The target is UPF0102 protein DEU29_10843 from Idiomarinaceae, and the binder is a nanobody; residues are numbered straight along each chain as shown.

Target sequence: MSKKAKGNRGEERAAAFLVENGLRIAARNFRIDGGEIDIVATSPAMFIFVEVKFRSEGSYIDALERISPAQTARIRFTAQHYLLQHGLNQHQLRLRFDVITITGPNADLYWLKDAF

Starting nanobody, the first reference: EVQLVESGGGLVQPGGSLRLSCAASGYTFILNVMGWYRQAPGKGREFVAAINIEGFTAYADSVKGRFTISRDNSKNTVYLQMNSLRAEDTAVYYCAALRASSTATFYWGQGTQVTVSS

Modelled complex:
């Protein structure tokens, strides 16, 4: 299976997992000039921005250690743009940044809430 | 309580330039993102440019290379330098700001008219 096909399957698994845990998928692969977000999920009055990390080897800890300050800044900026474009209302919105890792030969899934 | 006040709009010929400013007042906290949206007659509001507190920028494809966003964090003021203006840039330009932590709060200005015509 190609690297791109494995990545697509990983994002599909992450999205299905989020739905099973009571979230709705608002967007996938949201992009602006300056950044992208793999999955935007919602629950009532909350937006959850999810980065999906796929690794065929290693542990979820290794995947988390590779998230740089520059990457998190770009993700936060992209999320704030998303909120300006899609989340506007008269009320405050809660927001959260999560990481889902899919690692190892068994494609083990770990969901780290409020990762950054 | 936070108020955004735009200035700098006006009438300009095609190819000309304008500089928009937006000052935030009535606050005791830092605005994470400030930016500009625009709305032409009969169209929806569209993104133009944004800049965060760390200086990362984003631009709509239609304005890249012609518009430059900048901010002065000490004044909570954002600027939009608009060069090489075209008729399709005619719109009301709205300043927008976002305070984001575990919650997101949105602020919008009243808008300033930019008209590009010969």
């Amino acid at each position: 299976m190609s690297k791109k096909a494995k990545g697509n399957r990983g994002e599909e698994r992450a999205a299905a997992f989020l739905v099973e845990n009571g979230l709705r998928i608002a967007a996938r692969n949201f992009r602006i000039d300056g950044g992208e977000i793999d999955i935007v999920a919602t629950s009532p009055a909350m937006f959850i921005f999810v980065e999906v990390k796929f690794r065929s080897e290693g542990s979820y800890i290794d995947a988390l250690e590779r998230i740089s300050p520059a990457q998190t800044a770009r993700i936060r900026f992209t999320a704030q743009h998303y909120l300006l474009q899609h989340g506007l209302n008269q009320h405050q919105l809660r927001l959260r940044f999560d990481v889902i890792t899919i690692t190892g030969p068994n494609a083990d899934l770990y969901w780290l809430k409020d990762a950054f | 309580e936070v108020q955004l006040v735009e200035s700098g709009g006006g009438l300009v010929q095609p190819g000309g330039s304008l500089r928009l400013s937006c000052a935030a007042s009535g606050y005791t906290f830092i605005l994470n993102v400030m930016g500009w949206y625009r709305q032409a007659p009969g169209k929806g509001r569209e993104f133009v440019a944004a800049i965060n507190i760390e200086g990362f920028t984003a631009y709509a494809d239609s304005v890249k290379g012609r518009f430059t966003i900048s901010r002065d964090n000490s004044k909570n003021t954002v600027y939009l330098q608009m060069n090489s203006l075209r008729a399709e840039d005619t719109a009301v330009y709205y300043c927008a700001a976002l305070r984001a932590s575990s919650t997101a709060t949105f602020y919008w200005g009243q808008g300033t008219q930019v008209t590009v015509s010969s």

Everything below, the structures as well as the verdicts on each design, comes from computation; no affinity has been measured.

The first design carries Leu98→Thr, in CDR3. This substitution is likely, relative to the reference, to be strongly detrimental to binding the target. In the reference, the binder's Leu98 lies against the target's Gln80. With Thr98 the prediction no longer settles on a trustworthy complex, so there are no new contacts to read. Thr is smaller and more polar than Leu, and a plausible reading is that this spot needs the larger greasy side chain. Leu98 stays.

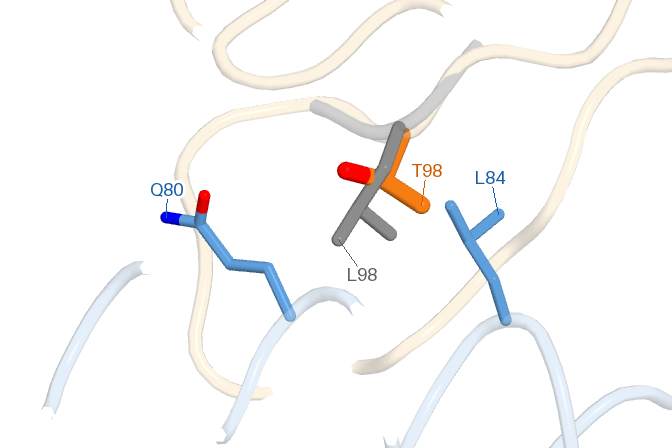
Close-up of Leu98→Thr, with the variant laid onto the earlier design's pose: old side chain gray, new one orange, target residues Gln80 and Leu84 blue. Only one of the repeated predictions is pictured each time, with dashes for its possible hydrogen bonds; the discussion ignores those that don't recur across predictions.

Next comes Ser101→Arg, also in CDR3. Outcome for this variant: binder likely looser than the reference. Ser101 only grazes the target's Leu95 to begin with, so little direct contact is at stake. The Arg101 version gives no dependable placement on the target. Perhaps a long, positively charged side chain is hard to accommodate here, though the contacts can't confirm that. Ser101 is kept.

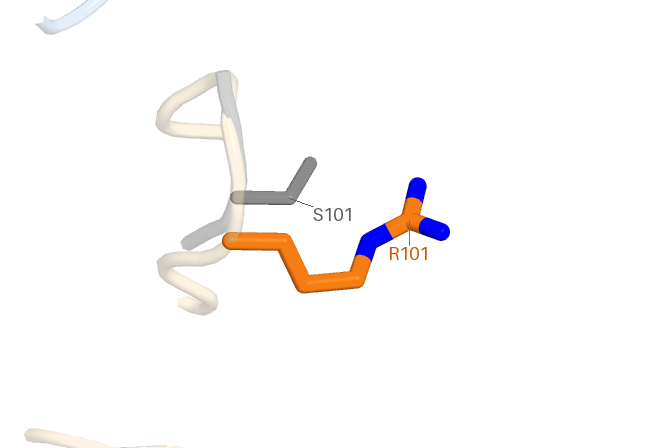
Close-up of Ser101→Arg; no target residue is close enough to be drawn.

The next design combines three substitutions, Leu31→Pro/Ser102→Gly/Ala104→Val, the first in CDR1 and the other two in CDR3. With them in place, the binder is predicted to underperform the reference. Leu31 has no lasting contact with the target. Ser102 and Ala104 do matter in the reference: their backbones hydrogen-bond to the backbones of the target's Leu95 and Leu93, and Ala104 also rests against Leu95. None of this can be traced in the variant, whose pose is unreliable. Pro and Gly both alter how a backbone can bend, which may disturb the loops, but the three changes came together and none can be singled out. All three are dropped.

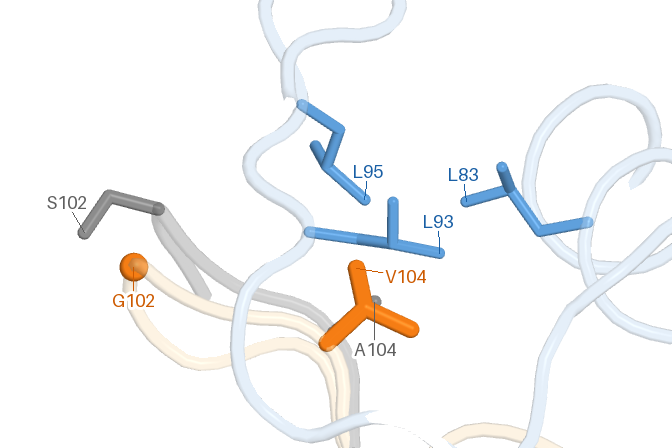
Close-up of Ser102→Gly and Ala104→Val, with the target's Leu83, Leu93 and Leu95.

Now Ala50→Phe, in CDR2. Relative to the reference, it is likely to be strongly detrimental to binding the target. Ala50 makes no steady contact of its own, which might suggest free space waiting to be filled. Yet with Phe50 the predicted complex loses its definition. The likely reason is size: a large aromatic ring replaces a single methyl group. The reference keeps Ala50.

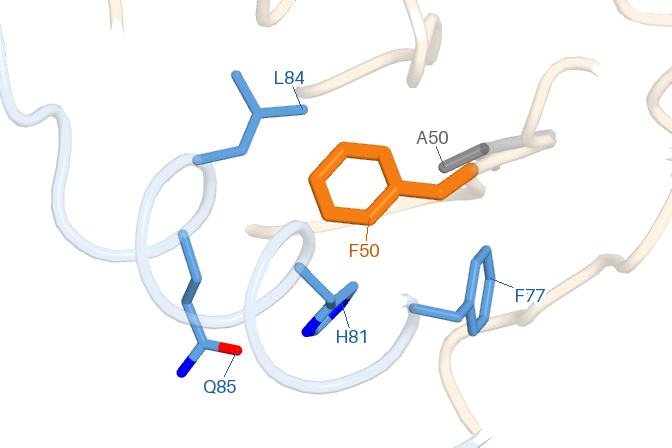
Close-up of Ala50→Phe, with the target's Phe77, His81, Leu84 and Gln85.

Val33→Tyr is a CDR1 substitution. Outcome for this variant: binder likely tighter than the reference. Val33 touches only Gln80 of the target. Tyr33 reaches Phe77, Gln80, His81 and Leu84, all on one helix, and adds a hydrogen bond to His81. Nearby, the binder's Ala96 and Trp108 now touch Leu84, and Leu98 touches Leu83. Tyr probably suits this surface because it is both aromatic and able to hydrogen-bond, matching a patch that mixes greasy and polar groups. Tyr33 is carried forward into the new reference.

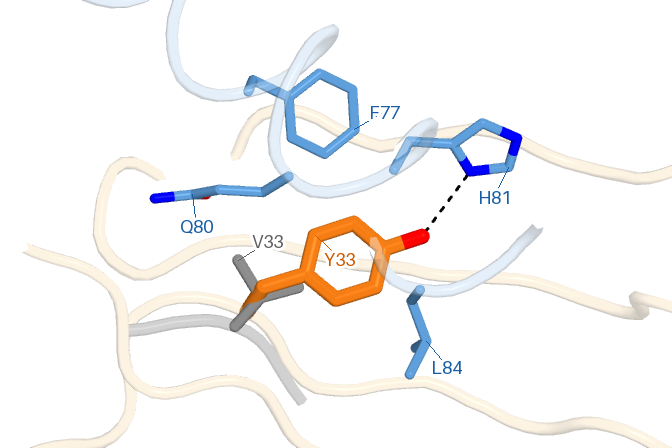
Close-up of Val33→Tyr, with the target's Phe77, Gln80, His81 and Leu84.

With Tyr33 in the background, Ala104→Val is tried alone in CDR3. With it in place, the binder is predicted to match the reference. The backbone hydrogen bond to the target's Leu93 survives, and Val104 gains contact with Leu83, Leu93 and Leu95. Against that, the binder's Thr103 lets go of Arg94. A slightly bigger greasy side chain fits among leucines, but the extra contact brings no clear predicted gain here. Ala104 remains in the reference.

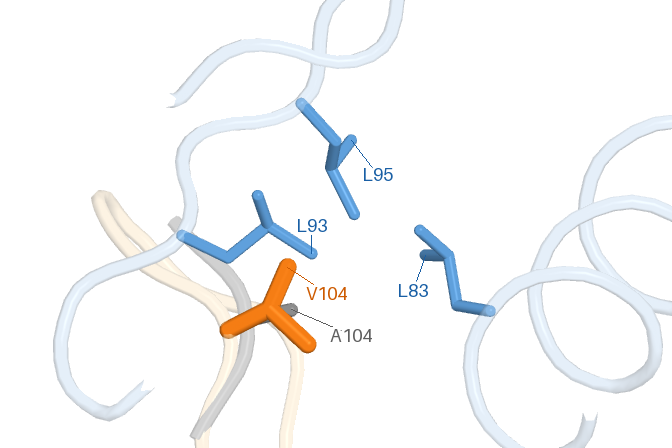
Close-up of Ala104→Val, with the target's Leu83, Leu93 and Leu95.

Thr57→Val follows, in CDR2. This substitution is likely, relative to the reference, to be neutral for binding the target. Both side chains sit at the margin, just brushing the target's Asp33 and Phe77. Elsewhere, the binder's Thr105 picks up a contact with Gln92. Thr and Val are close in size, and the hydroxyl that is lost was making no listed hydrogen bond, which fits the flat result. Thr57 stays.

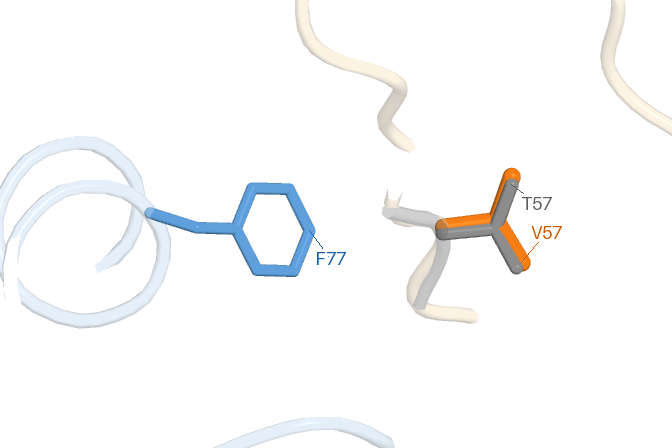
Close-up of Thr57→Val, with the target's Phe77.

Back in CDR3, the substitution is Ser102→Gln. Outcome for this variant: binder likely on par with the reference. What residue 102 offers the target is its backbone, hydrogen-bonded to the backbone of Leu95, and that bond is unchanged with Gln102. The binder's Lys64 also gains packing against Asp33. Since the side chain isn't the part doing the listed work, a longer polar one is plausibly tolerated. Ser102 is retained.

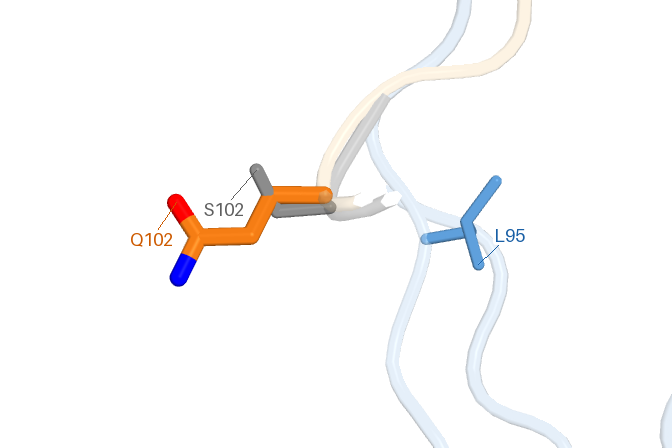
Close-up of Ser102→Gln, with the target's Leu95.

Ala104→Ser puts a different side chain at a position already visited. With it in place, the binder is predicted to fall far short of the reference. The contacts explain little of this: the backbone hydrogen bond to the target's Leu93 is still there, and the lost contact between the binder's Thr103 and Arg94 was also lost with Val104, which held level. One possible reason is polarity, since Ser places a hydroxyl near leucines where Ala and Val are both greasy. Ala104 stays.

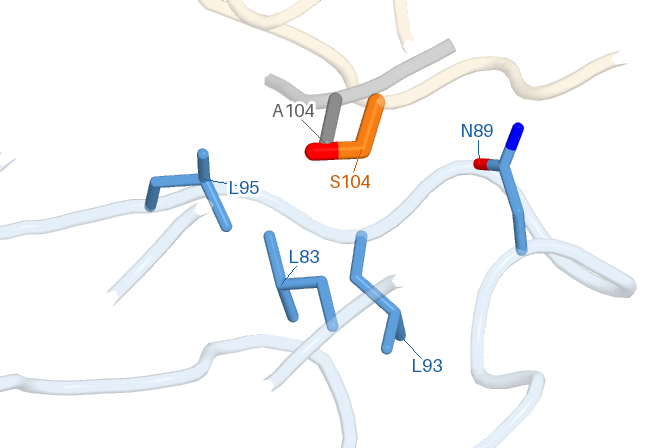
Close-up of Ala104→Ser, with the target's Leu83, Asn89, Leu93 and Leu95.

Tyr33→Asn returns to CDR1. It is likely, relative to the reference, to be strongly detrimental to binding the target. Tyr33 is the residue spanning Phe77, Gln80, His81 and Leu84; with Asn33, no credible pose emerges. Asn is polar but short and has no ring, so it probably can't cover the same greasy surface. Tyr33 is kept.

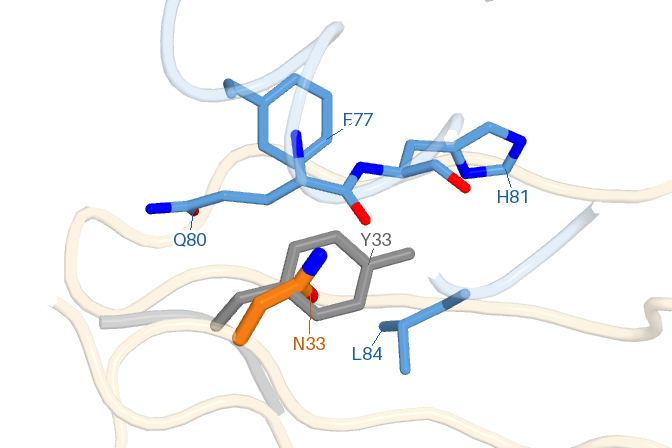
Close-up of Tyr33→Asn, with the target's Phe77, Gln80, His81 and Leu84.

The same position then receives Tyr33→Arg. Outcome for this variant: binder likely much looser than the reference. Arg has length, which Asn lacks, but the predicted complex is again too uncertain to interpret. Arg brings a positive charge and no aromatic ring, a likely mismatch for a site where Tyr lies against Phe77 and Leu84. Tyr33 stays once more.

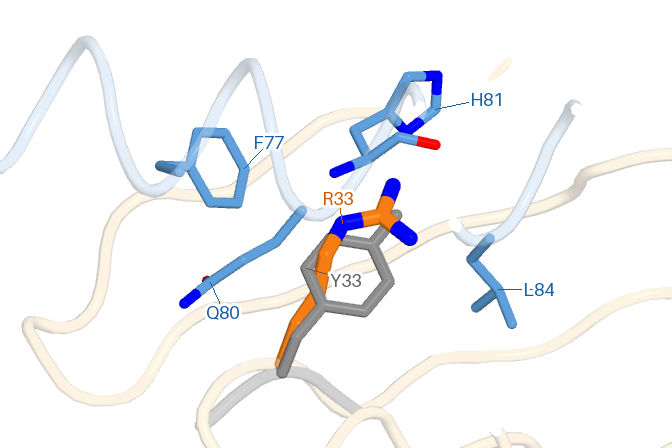
Close-up of Tyr33→Arg, with the variant laid onto the earlier design's pose and the target's Phe77, Gln80, His81 and Leu84 drawn.

The next design makes three changes at once, Phe56→Ile/Ala58→Gly/Ala104→Val, two in CDR2 and one in CDR3. With them in place, the binder is predicted to outperform the reference. Ile56 keeps the contacts Phe56 had with the target's Ala73, Arg74 and Phe77, and adds Gly34. Gly58 pulls back to a light touch on Asp33 and Phe77. Val104 packs against Leu83, Leu93 and Leu95 while holding its backbone bond to Leu93. Around them, the binder's Ala50 meets Phe77, Asn52 hydrogen-bonds to Gln80, and Glu54 reaches Ala73. The costs are Ser102's backbone bond to Leu95 and Thr103's contact with Arg94. Perhaps the smaller side chains at 56 and 58 let CDR2 sit closer. Val104 alone was neutral earlier, but the credit can't be divided from this design. All three are carried forward.

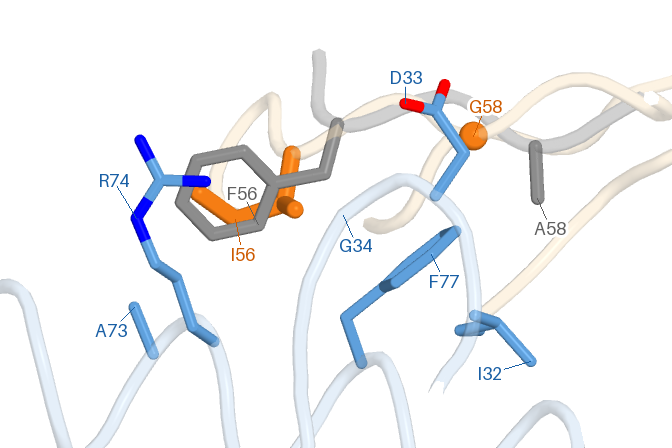
Close-up of Phe56→Ile and Ala58→Gly, with the target's Ile32, Asp33, Gly34, Ala73, Arg74 and Phe77.

Another triple follows: Tyr33→Phe/Ile51→Ser/Leu98→Arg, spread over CDR1, CDR2 and CDR3. Together they are likely, relative to the reference, to be strongly detrimental to binding the target. Tyr33 has its helix contacts and its hydrogen bond to His81, Ile51 skims Phe77, and Leu98 packs on Gln80 and Leu83. The variant yields no pose worth reading. Placing a charged Arg where Leu98 met a leucine is a reasonable suspect, but Phe33 and Ser51 changed too, so blame stays shared. None is kept.

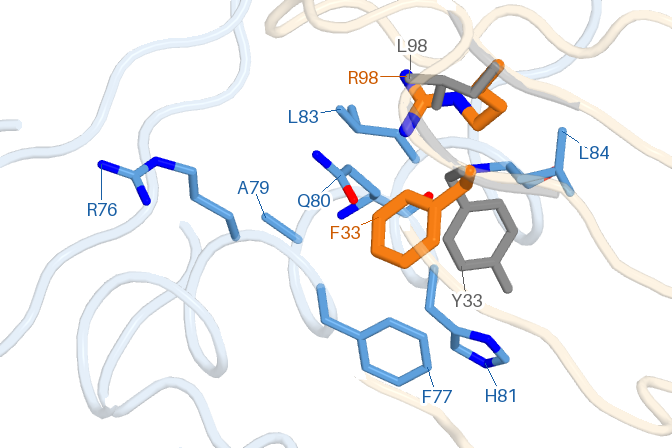
Close-up of Tyr33→Phe and Leu98→Arg, with the variant laid onto the earlier design's pose and target residues including Phe77, Gln80, His81, Leu83 and Leu84 drawn.

Asn52→Tyr is a single CDR2 substitution. Outcome for this variant: binder likely much looser than the reference. Asn52 packs on the target's Phe77 and hydrogen-bonds to Gln80. With Tyr52, the prediction offers no firm complex. Tyr can also hydrogen-bond, so bulk is the likelier problem: its ring is much larger than the Asn side chain. Asn52 remains.

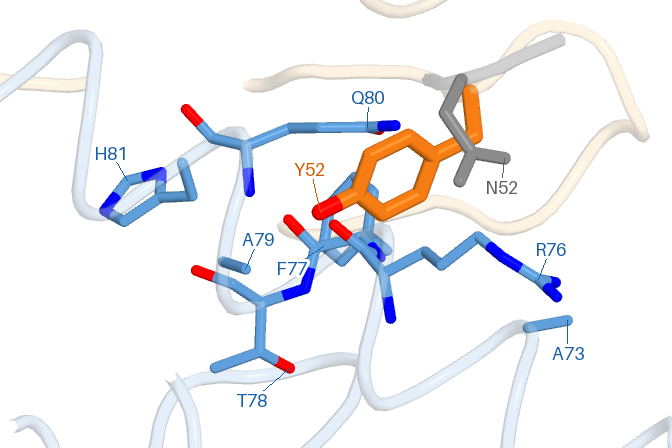
Close-up of Asn52→Tyr, with the variant laid onto the earlier design's pose and target residues including Ala73, Arg76, Phe77, Gln80 and His81 drawn.

Then comes Ile30→Ser/Tyr33→Val/Ile56→Phe, two substitutions in CDR1 and one in CDR2. With these in place, the binder is predicted to underperform the reference by a wide margin. Here a pose can be read, and it has shifted. Residue 30 has no steady contact either way. Val33 still touches Gln80, His81 and Leu84 but loses Phe77 and the hydrogen bond to His81. Phe56 moves to Ile32, Asp33, Gly34 and Arg74, and its backbone bonds to His81. The binder's Tyr37 gains hydrogen bonds to the backbones of Leu84 and Gln85, while Phe47, Ala50 and Asn52 lose listed contacts. Losing Tyr33's ring and hydroxyl probably contributes, but the shares can't be separated. The reference is unchanged.

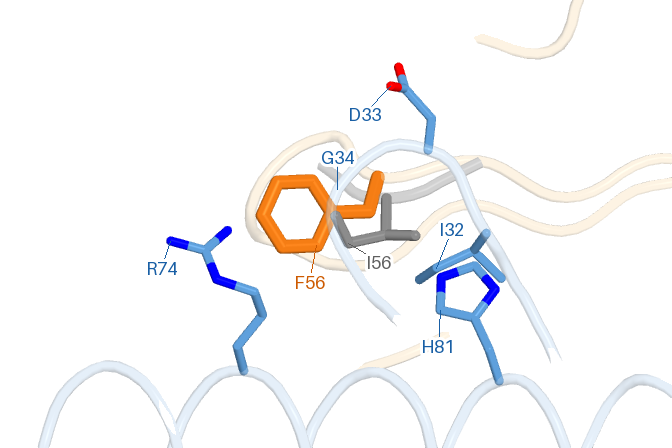
Close-up of Ile56→Phe, with the old binder laid onto the new pose and the target's Ile32, Asp33, Gly34, Arg74 and His81 drawn.

Thr105→Ser, in CDR3, removes one methyl group. It is likely, relative to the reference, to be beneficial for binding the target. Neither Thr105 nor Ser105 has a steady contact with the target, so the listed contacts don't explain the gain. An effect on the loop itself is possible but unproven. Ser105 is carried forward.

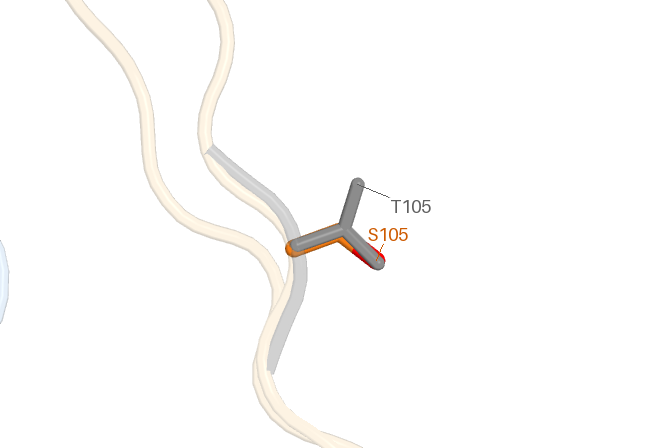
Close-up of Thr105→Ser; no target residue is close enough to be drawn.

That gives the best design overall, with Tyr33, Ile56, Gly58, Val104 and Ser105, predicted to be far better than the starting nanobody: EVQLVESGGGLVQPGGSLRLSCAASGYTFILNYMGWYRQAPGKGREFVAAINIEGITGYADSVKGRFTISRDNSKNTVYLQMNSLRAEDTAVYYCAALRASSTVSFYWGQGTQVTVSS

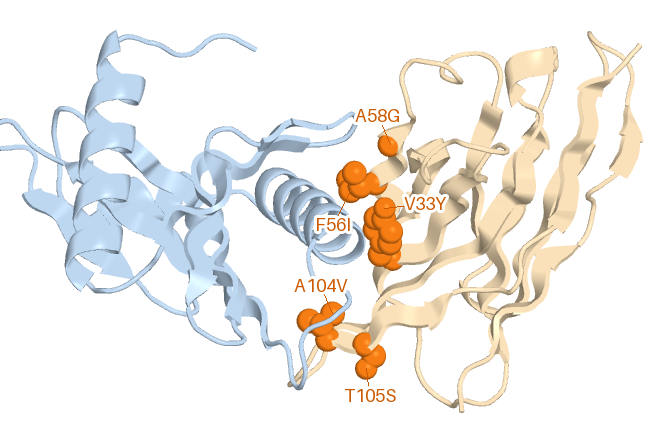
The whole final complex, target pale blue and binder pale orange, with the side chains that differ from the start shown as orange spheres.

What do the predictions favor against this target? Above all, a Tyr at binder position 33, lying on the helix residues Phe77, Gln80, His81 and Leu84; Val, Asn and Arg all do worse there on their own, while Phe was only tried in company. At 98, keep a greasy Leu against Gln80 and Leu83. At 104, favor small or medium greasy side chains near Leu93 and Leu95, and avoid Ser. In CDR2, keep Ala50 and Asn52 compact, since a large ring at either is predicted to be costly. Ile56 and Gly58 look favorable, but only as part of a group. Position 102 works through its backbone and tolerates Gln; 57 accepts Thr or Val; 101 is better without Arg. Ser105 helps for reasons the contacts don't show. Around the edge, the final model pairs Lys64 with the target's Asp33 and Glu54 with Arg76, opposite charges that seem worth preserving, though neither was tested by substitution.